Designing a minibinder against flavodoxin

The target was flavodoxin from an unclassified Clostridium.

Target sequence: MMKINVIYYSSTGNTKKMAELIASGAKENGAEVNLFTMDSASENEIKDCDIVLLGSPAMGAENLEETEVEPFIESIEGEVSGKKMILFGSYGWGGGAFMDEWEQRMEDNGAELLEKSVVVKGEPEGEDSDKLVELGRRISK

Starting binder, 91 residues: RRRRPGEYSQRRMNERLERGFRRITTARGLRRFLESLIPEFRRYARTTTIGRERIAFEEMADFIIEGLRGARTARELRELLRELINRQFNQ

The two are predicted to dock like this:
Amino acid sequence: MMKINVIYYSSTGNTKKMAELIASGAKENGAEVNLFTMDSASENEIKDCDIVLLGSPAMGAENLEETEVEPFIESIEGEVSGKKMILFGSYGWGGGAFMDEWEQRMEDNGAELLEKSVVVKGEPEGEDSDKLVELGRRISK
Amino acid sequence: RRRRPGEYSQRRMNERLERGFRRITTARGLRRFLESLIPEFRRYARTTTIGRERIAFEEMADFIIEGLRGARTARELRELLRELINRQFNQ
């Protein structure tokens, strides 16, 4: 049985909804899917799964959040070499450009990014929701 | 990391926006508040060395400028401020 951990930070719920949509799609194929907030996860949740998804919104001017997200990423960077990973998140400005740097950062630390990261402007709805559910279905096969 | 005086603080900006949304009730007050943000976002765009930040700050200023062209009533101006806040808190 495939094990998928989805670890995310969310303030107003947009990124949380993205995580839940991905998880719902992955569960359709019988994968074990566990969701964690970044303040409840550690390197153990990175290591103890077949695929890890990390989710975070862009904060303000297209940056990762400084008090929970940046420390979490720093704490697990040493444990992602060879790890199958997907990144996702929401944004309000700049077209989601924060994600490009985050992708490069994880790849520089050795993560195997399975697909281009998923970014959504604002709350995931309609077509964006369908894409997130389908992502879950695709990675859990 | 220590923040220098005048450096952009997302937390401080969010607090300022929320306070304005709660406390300012007149069209004149809301327009003045929104107008006051434009030169600040322009300044942040000029002073950051991070390209994605510059683009975001320019977008923030442009969003307010374009919104103010259409908004007239207190209700419309509050909606503009609410949308600015929503995009800042887009999490």
């Amino acid at each position: 049985m495939m094990k998928i951990n989805v670890i995310y930070y969310s303030s107003t719920g947009n990124t949380k909804k993205m995580a839940e949509l991905i998880a719902s799609g992955a569960k359709e194929n019988g994968a074990e899917v566990n969701l964690f907030t970044m303040d409840s996860a550690s390197e153990n949740e990175i290591k103890d799964c077949d695929i890890v998804l990390l989710g975070s919104p862009a904060m303000g001017a297209e940056n990762l959040e400084e008090t929970e997200v940046e420390p979490f990423i720093e704490s697990i960077e040493g444990e992602v070499s060879g790890k199958k990973m997907i990144l996702f998140g929401s944004y309000g400005w700049g077209g989601g450009a924060f994600m490009d740097e985050w992708e490069q950062r994880m790849e520089d630390n050795g993560a195997e990014l399975l697909e281009k990261s998923v970014v959504v402007k604002g709350e995931p709805e309609g077509e964006d929701s369908d894409k997130l559910v389908e992502l879950g279905r695709r990675i859990s096969k | 990391r220590r923040r220098r005086p005048g450096e952009y603080s997302q937390r401080r900006m969010n607090e300022r926006l929320e306070r304005g949304f709660r406390r300012i009730t007149t069209a004149r007050g809301l327009r003045r508040f929104l107008e006051s943000l434009i030169p600040e976002f322009r300044r942040y765009a000029r002073t950051t060395t991070i390209g994605r930040e510059r683009i975001a700050f320019e977008e923030m200023a442009d969003f307010i400028i374009e919104g103010l062209r259409g908004a007239r009533t207190a209700r419309e101006l509050r909606e503009l401020l609410r949308e600015l806040i929503n995009r800042q808190f887009n999490q």

All structures and binding effects described here were predicted by computation rather than measured.

The first candidate was R3E/R87H/Q91N. Binder R3 formed a salt bridge with target E66, R87 lay against target W93 and hydrogen-bonded to the G92 backbone, and Q91 bonded to the target's S10–T15 stretch. For this variant, predicted binding deteriorated sharply, and no reliable complex emerged. Glutamate facing target E66 may have replaced attraction with repulsion, though any of the three mutations could have contributed.

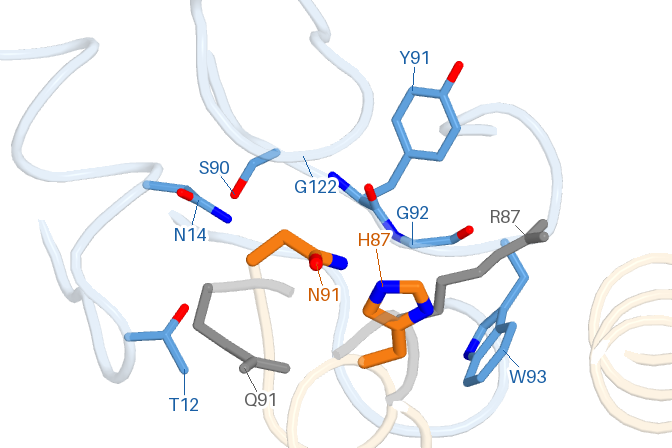
Q91N and R87H near target N14, Y91, G92 and W93, with old side chains gray, new ones orange and target residues blue. Only one of the repeated predictions is pictured each time, with dashes for its possible hydrogen bonds; the text counts only contacts that most of the models share.

In E53R/F63M/R87E, binder E53 had touched target A61 and hydrogen-bonded to N63, while F63 and R87 had flanked target W93. Relative to the parent sequence, the modelled interaction was much weaker. With no dependable pose, the cause stayed unclear, but two charges had been reversed and an aromatic neighbor of the tryptophan removed.

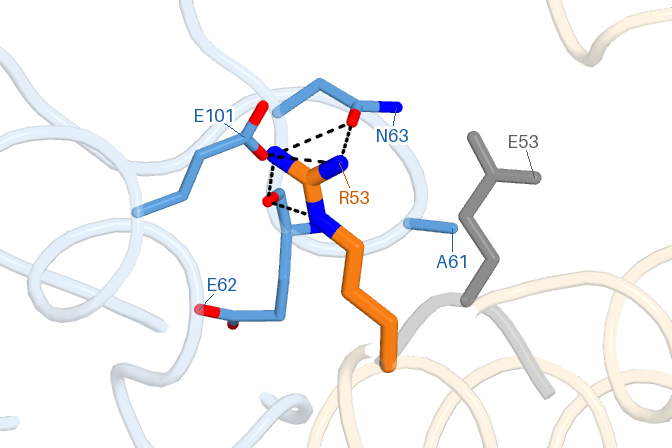
E53R beside target A61, E62 and N63.

Next came R52K/E53Y/F89W. Binder R52 hydrogen-bonded to target E62 and N63 and paired with E101, E53 contacted target A61 and N63, and F89 rested on target T12. These mutations were expected to make binding far weaker, and the binder could not be placed with confidence. Lysine keeps the charge but lacks arginine's branched hydrogen-bonding group, and the larger aromatics may also have fitted poorly.

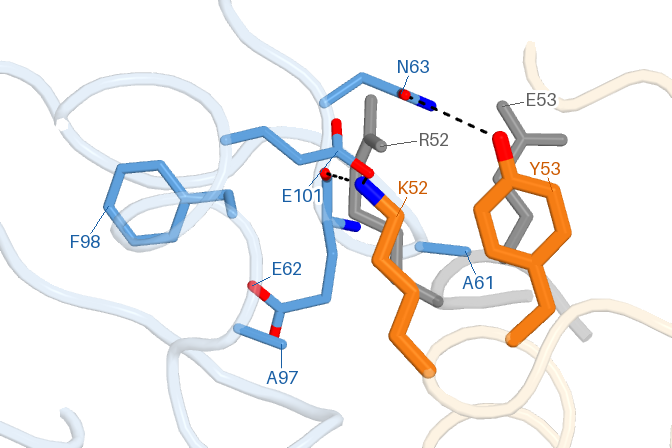
R52K and E53Y near target A61, E62, N63 and E101.

Q88N/F89L changed two neighbors in binder helix 4, where Q88 hydrogen-bonded to target W93 and F89 touched target T12. The interface was likely about as good as before, so the parent sequence stayed. N88 kept the tryptophan bond, and L89 bonded to target T12 through its backbone. Both positions apparently tolerated these smaller side chains.

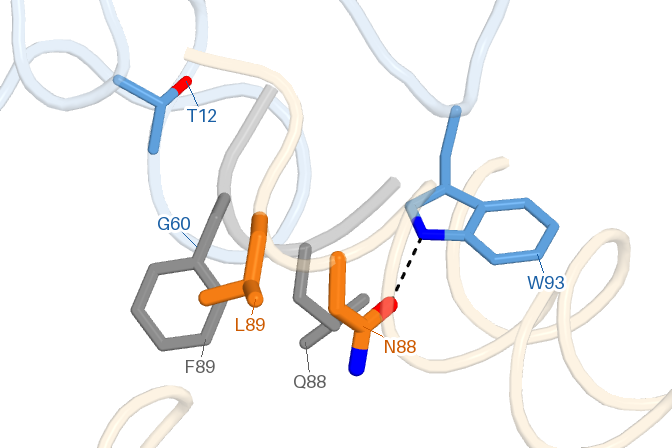
Q88N and F89L with target T12, G60 and W93.

A56M/R87L/N90F replaced binder A56, which sat against target A61, R87, which met target G92 and W93, and N90, which hydrogen-bonded to target N14, S90 and Y91. Compared with the parent sequence, it produced much looser predicted binding and no trustworthy pose. Hydrophobic side chains at 87 and 90 could not supply the old side-chain hydrogen bonds, and methionine may have crowded position 56.

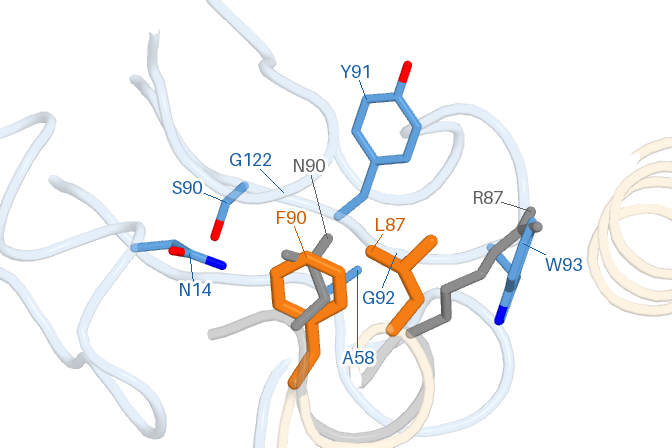
N90F and R87L near target N14, Y91, G92 and W93.

In M60Q/R87K, binder M60 had packed against target A61 and W93, and R87 had contacted target G92 and W93 close to the like-charged K121. Predicted binding improved greatly, and this became the parent sequence. Q60 still lay against the tryptophan but added a hydrogen bond to the target G60 backbone, while K87 retained the G92 and W93 contacts. Binder Y8 also reached target G60 and A61. An amide satisfying an exposed backbone group plausibly helped, although neither mutation was tested alone.

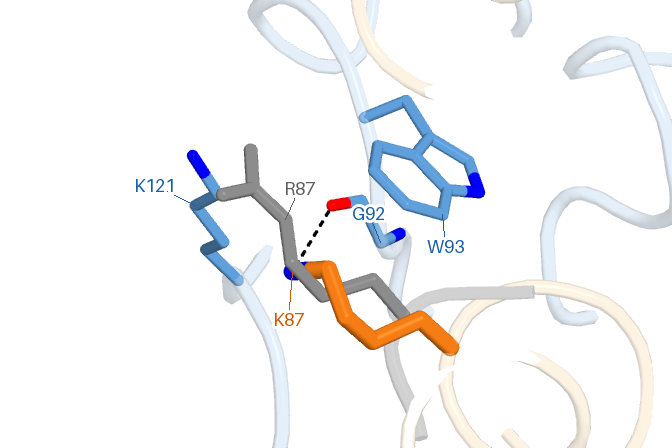
R87K beside target G92, W93 and K121.

Y8F/G20A/Q60M altered binder Y8, lying on target G60 and A61, G20, which had no persistent target contact, and Q60, bonded to target G60. The modelled interaction became much weaker. F8 only grazed target A61, M60 packed without the hydrogen bond, and K87 lost its bond to target G92. The missing polar groups at 8 and 60 were plausible causes.

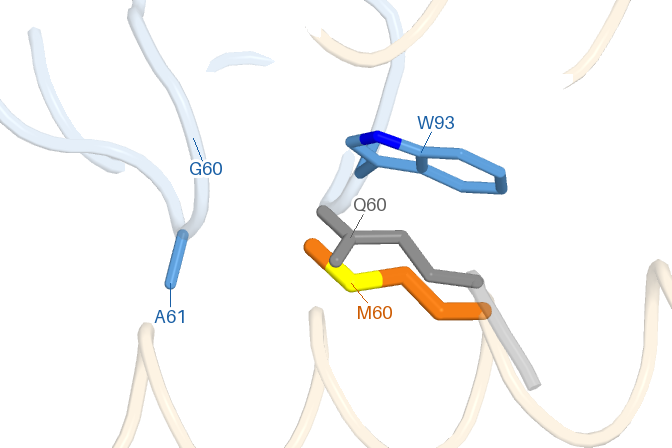
Q60M with target G60, A61 and W93.

E59Q/Q60M/Q88M changed three binder residues around target W93. E59 also bonded to the backbone of target G94, and Q60 and Q88 to that of target G60. These mutations were expected to weaken binding. Q59 and M88 preserved their predecessors' contacts, but M60 again lacked the hydrogen bond, and binder Y8 lost its packing. Two setbacks sharing Q60M suggested that glutamine mattered there.

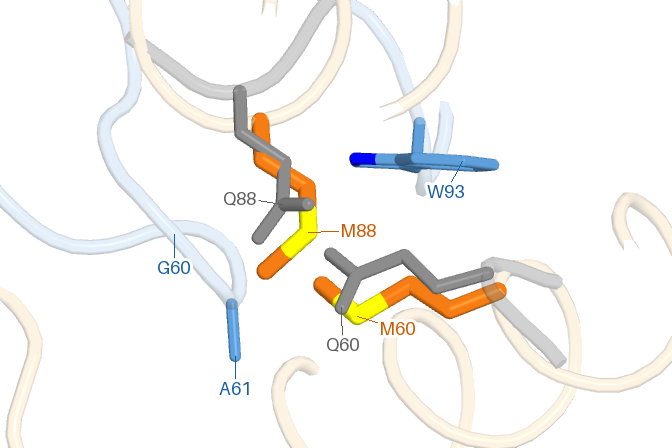
Q88M and Q60M near target G60, A61 and W93.

In R3Y/F57M/L84F, binder R3 had paired with target E66, F57 had covered target A61, and L84 had touched target W93. The interface was likely far worse than that of the parent sequence, and no convincing pose was found. Tyrosine could not form the salt bridge, but the effects of the three mutations could not be separated.

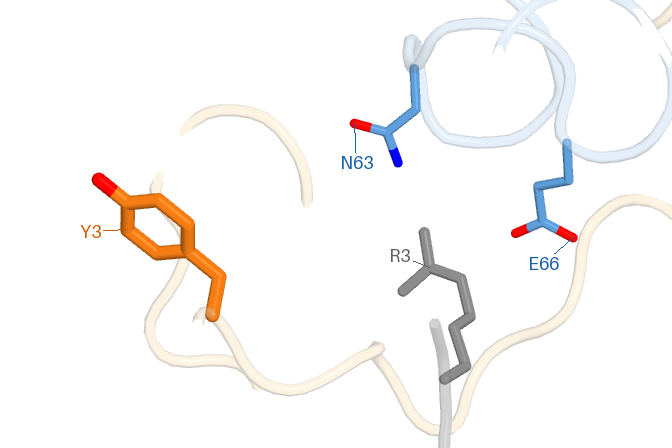
R3Y near target N63 and E66, with the variant laid onto the earlier design's pose.

Q10Y/R52F/F63Y replaced binder Q10, bonded to the backbone of target L64 and E66, R52, linked to target E62, N63 and E101, and F63, next to target W93. It produced much looser predicted binding, with the binder's placement uncertain. Aromatic rings at 10 and 52 were probably poor substitutes for flexible hydrogen-bond donors on this acidic surface.

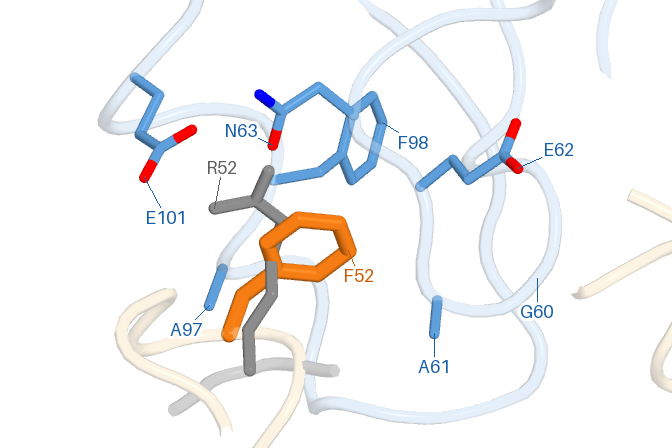
R52F among target E62, N63, F98 and E101.

In E53S/L84F/Q88S, binder E53 had contacted target A61 and N63, L84 and Q88 had packed against target W93, and Q88 had shared a backbone bond with target G60. Predicted binding improved greatly, and the candidate became the parent sequence. S53 kept the bond to target N63 and added one to the A61 backbone. F84 lay against target W93, and S88 hydrogen-bonded to it while keeping the G60 bond. Small hydroxyl side chains may have suited the close approach to these loops. L84F had also appeared in a losing candidate, so its own contribution was uncertain.

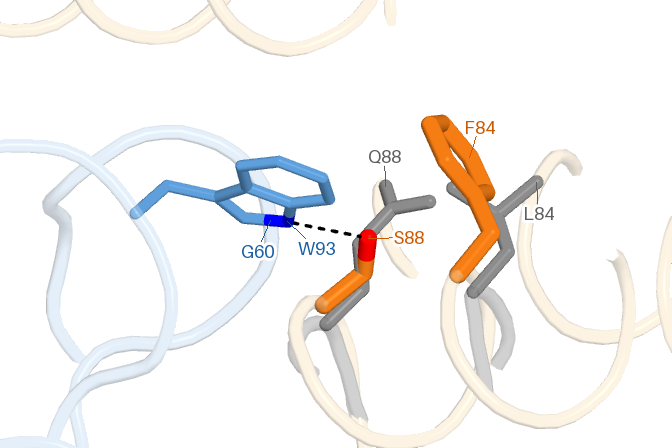
Q88S and L84F beside target G60 and W93.

R52I/A56K changed binder R52, with its hydrogen bonds and salt bridge to target E101, and A56, which touched target A61. Relative to the parent sequence, the modelled interaction was far weaker and lacked a credible pose. Isoleucine could make none of arginine's side-chain bonds, and lysine, like methionine earlier, may have been too long for position 56.

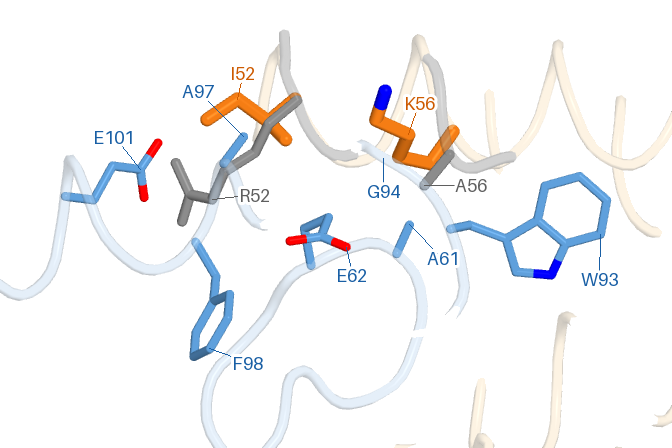
R52I and A56K near target A61, E62 and E101.

In Y8V/F63Y/Q91R, binder Y8 had rested on target G60 and F63 on target W93, while the terminal Q91 had bonded to target N14, T15, S90 and G122. These mutations were expected to make binding much weaker. V8 made no lasting contact, and Y63 stayed against the tryptophan. R91 shifted to bonds with target S10–T12 and A58 and a salt bridge with E62. The new bridge apparently did not make up for the contacts lost.

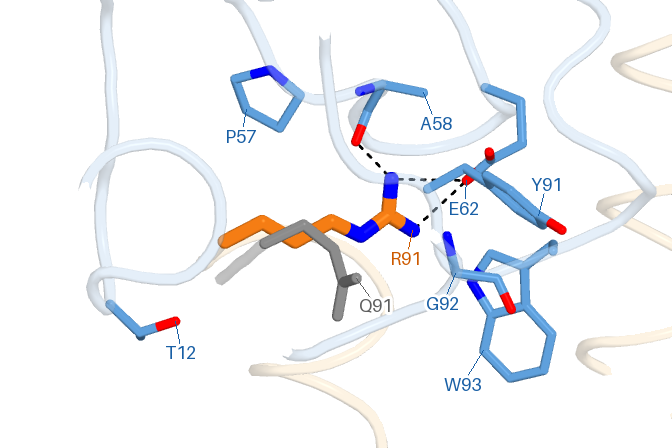
Q91R with target T12, P57, A58, E62 and Y91.

S53R/K87T replaced binder S53, bonded to target A61 and N63, and K87, bonded to the target G92 backbone and once more close to K121. The interface was likely far worse. R53 and T87 still packed against the target but lost those hydrogen bonds, and binder R52 lost its bond to target N63. Any relief from charge repulsion was seemingly outweighed.

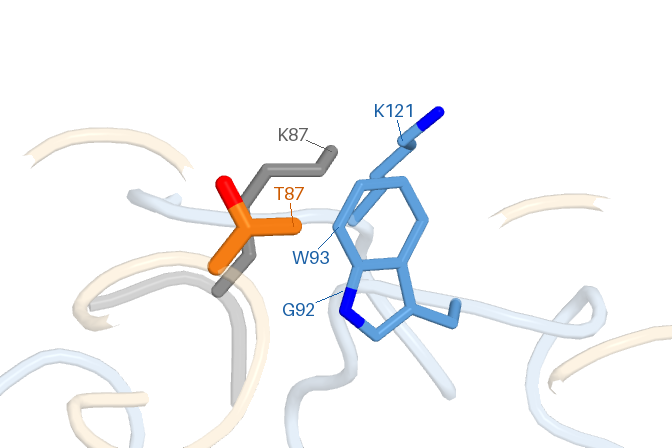
K87T beside target G92, W93 and K121.

In Q10M/I50V/S88D, binder Q10 had bonded to the backbone of target M59, L64 and E66, I50 had only brushed target N63, and S88 had bonded to target G60 and W93. Predicted binding was much looser, and no reliable complex was obtained. Methionine lacked the amide for Q10's bonds, and aspartate may have brought an unfavorable charge into a close contact.

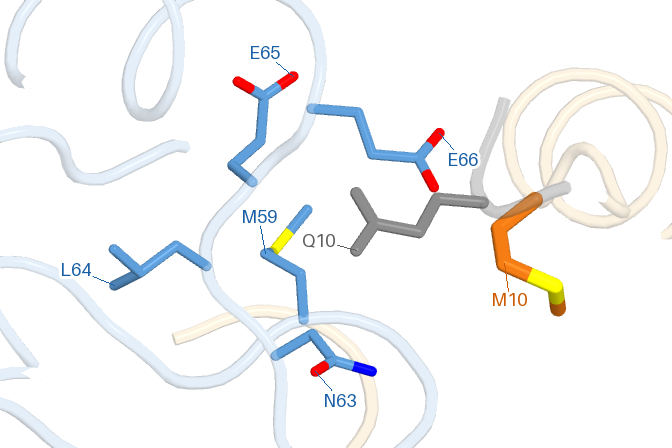
Q10M near target M59, L64 and E66, with the variant laid onto the earlier design's pose.

R52H/N90L/Q91V changed binder R52, paired with target E101, N90, resting on target T12, and Q91, anchored at target N14, T15, S90 and G122. Predicted binding deteriorated sharply. H52 kept the hydrogen bonds but lost the salt bridge, L90 preserved the T12 contacts, and V91 merely packed against target P57 and Y91. The lost charge pair and terminal hydrogen bonds were the likeliest causes.

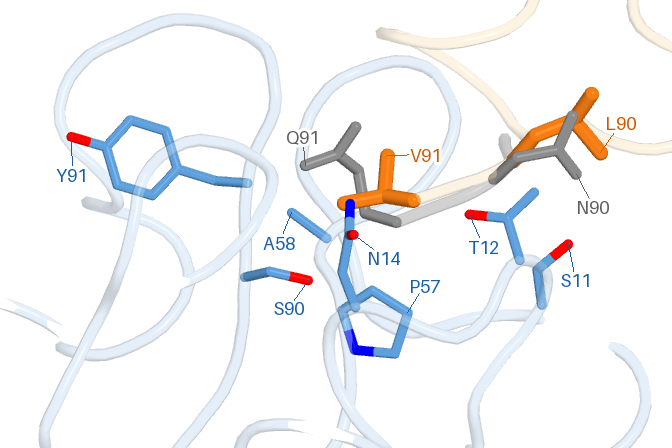
Q91V and N90L near target T12, N14, P57 and Y91.

The best design carried E53S/M60Q/L84F/R87K/Q88S. Its modelled interface was confident, and its predicted binding was far better than that of the starting binder.

Final sequence: RRRRPGEYSQRRMNERLERGFRRITTARGLRRFLESLIPEFRRYARTTTIGRSRIAFEEQADFIIEGLRGARTARELRELLREFINKSFNQ

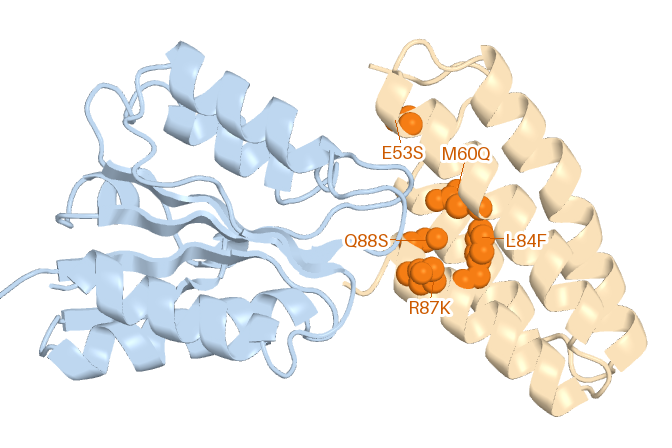
The final complex, with the target pale blue, the binder pale orange and side chains differing from the start shown as orange spheres.

The predictions favored a binder that surrounded target W93 and hydrogen-bonded to the neighboring loops. Around the tryptophan, they favored phenylalanine at binder positions 63 and 84, glutamate at 59, lysine at 87 and serine at 88. Along the target's M59–E66 loop, they favored glutamine at binder positions 10 and 60, serine at 53, a small residue at 56, and aromatic packing from Y8 and F57. Binder R3 and R52 supplied positive partners for target E66 and E101, while N90 and Q91 held the target's T12–T15 stretch, largely through backbone bonds.

The predictions argued against replacing either of those arginines, placing bulky residues at 53 or 56, shortening or reversing the charged side chain at 87, changing the terminal glutamine, or trading hydrogen-bonding side chains for hydrophobic ones. Because every candidate combined mutations, these preferences remained inferences about individual positions.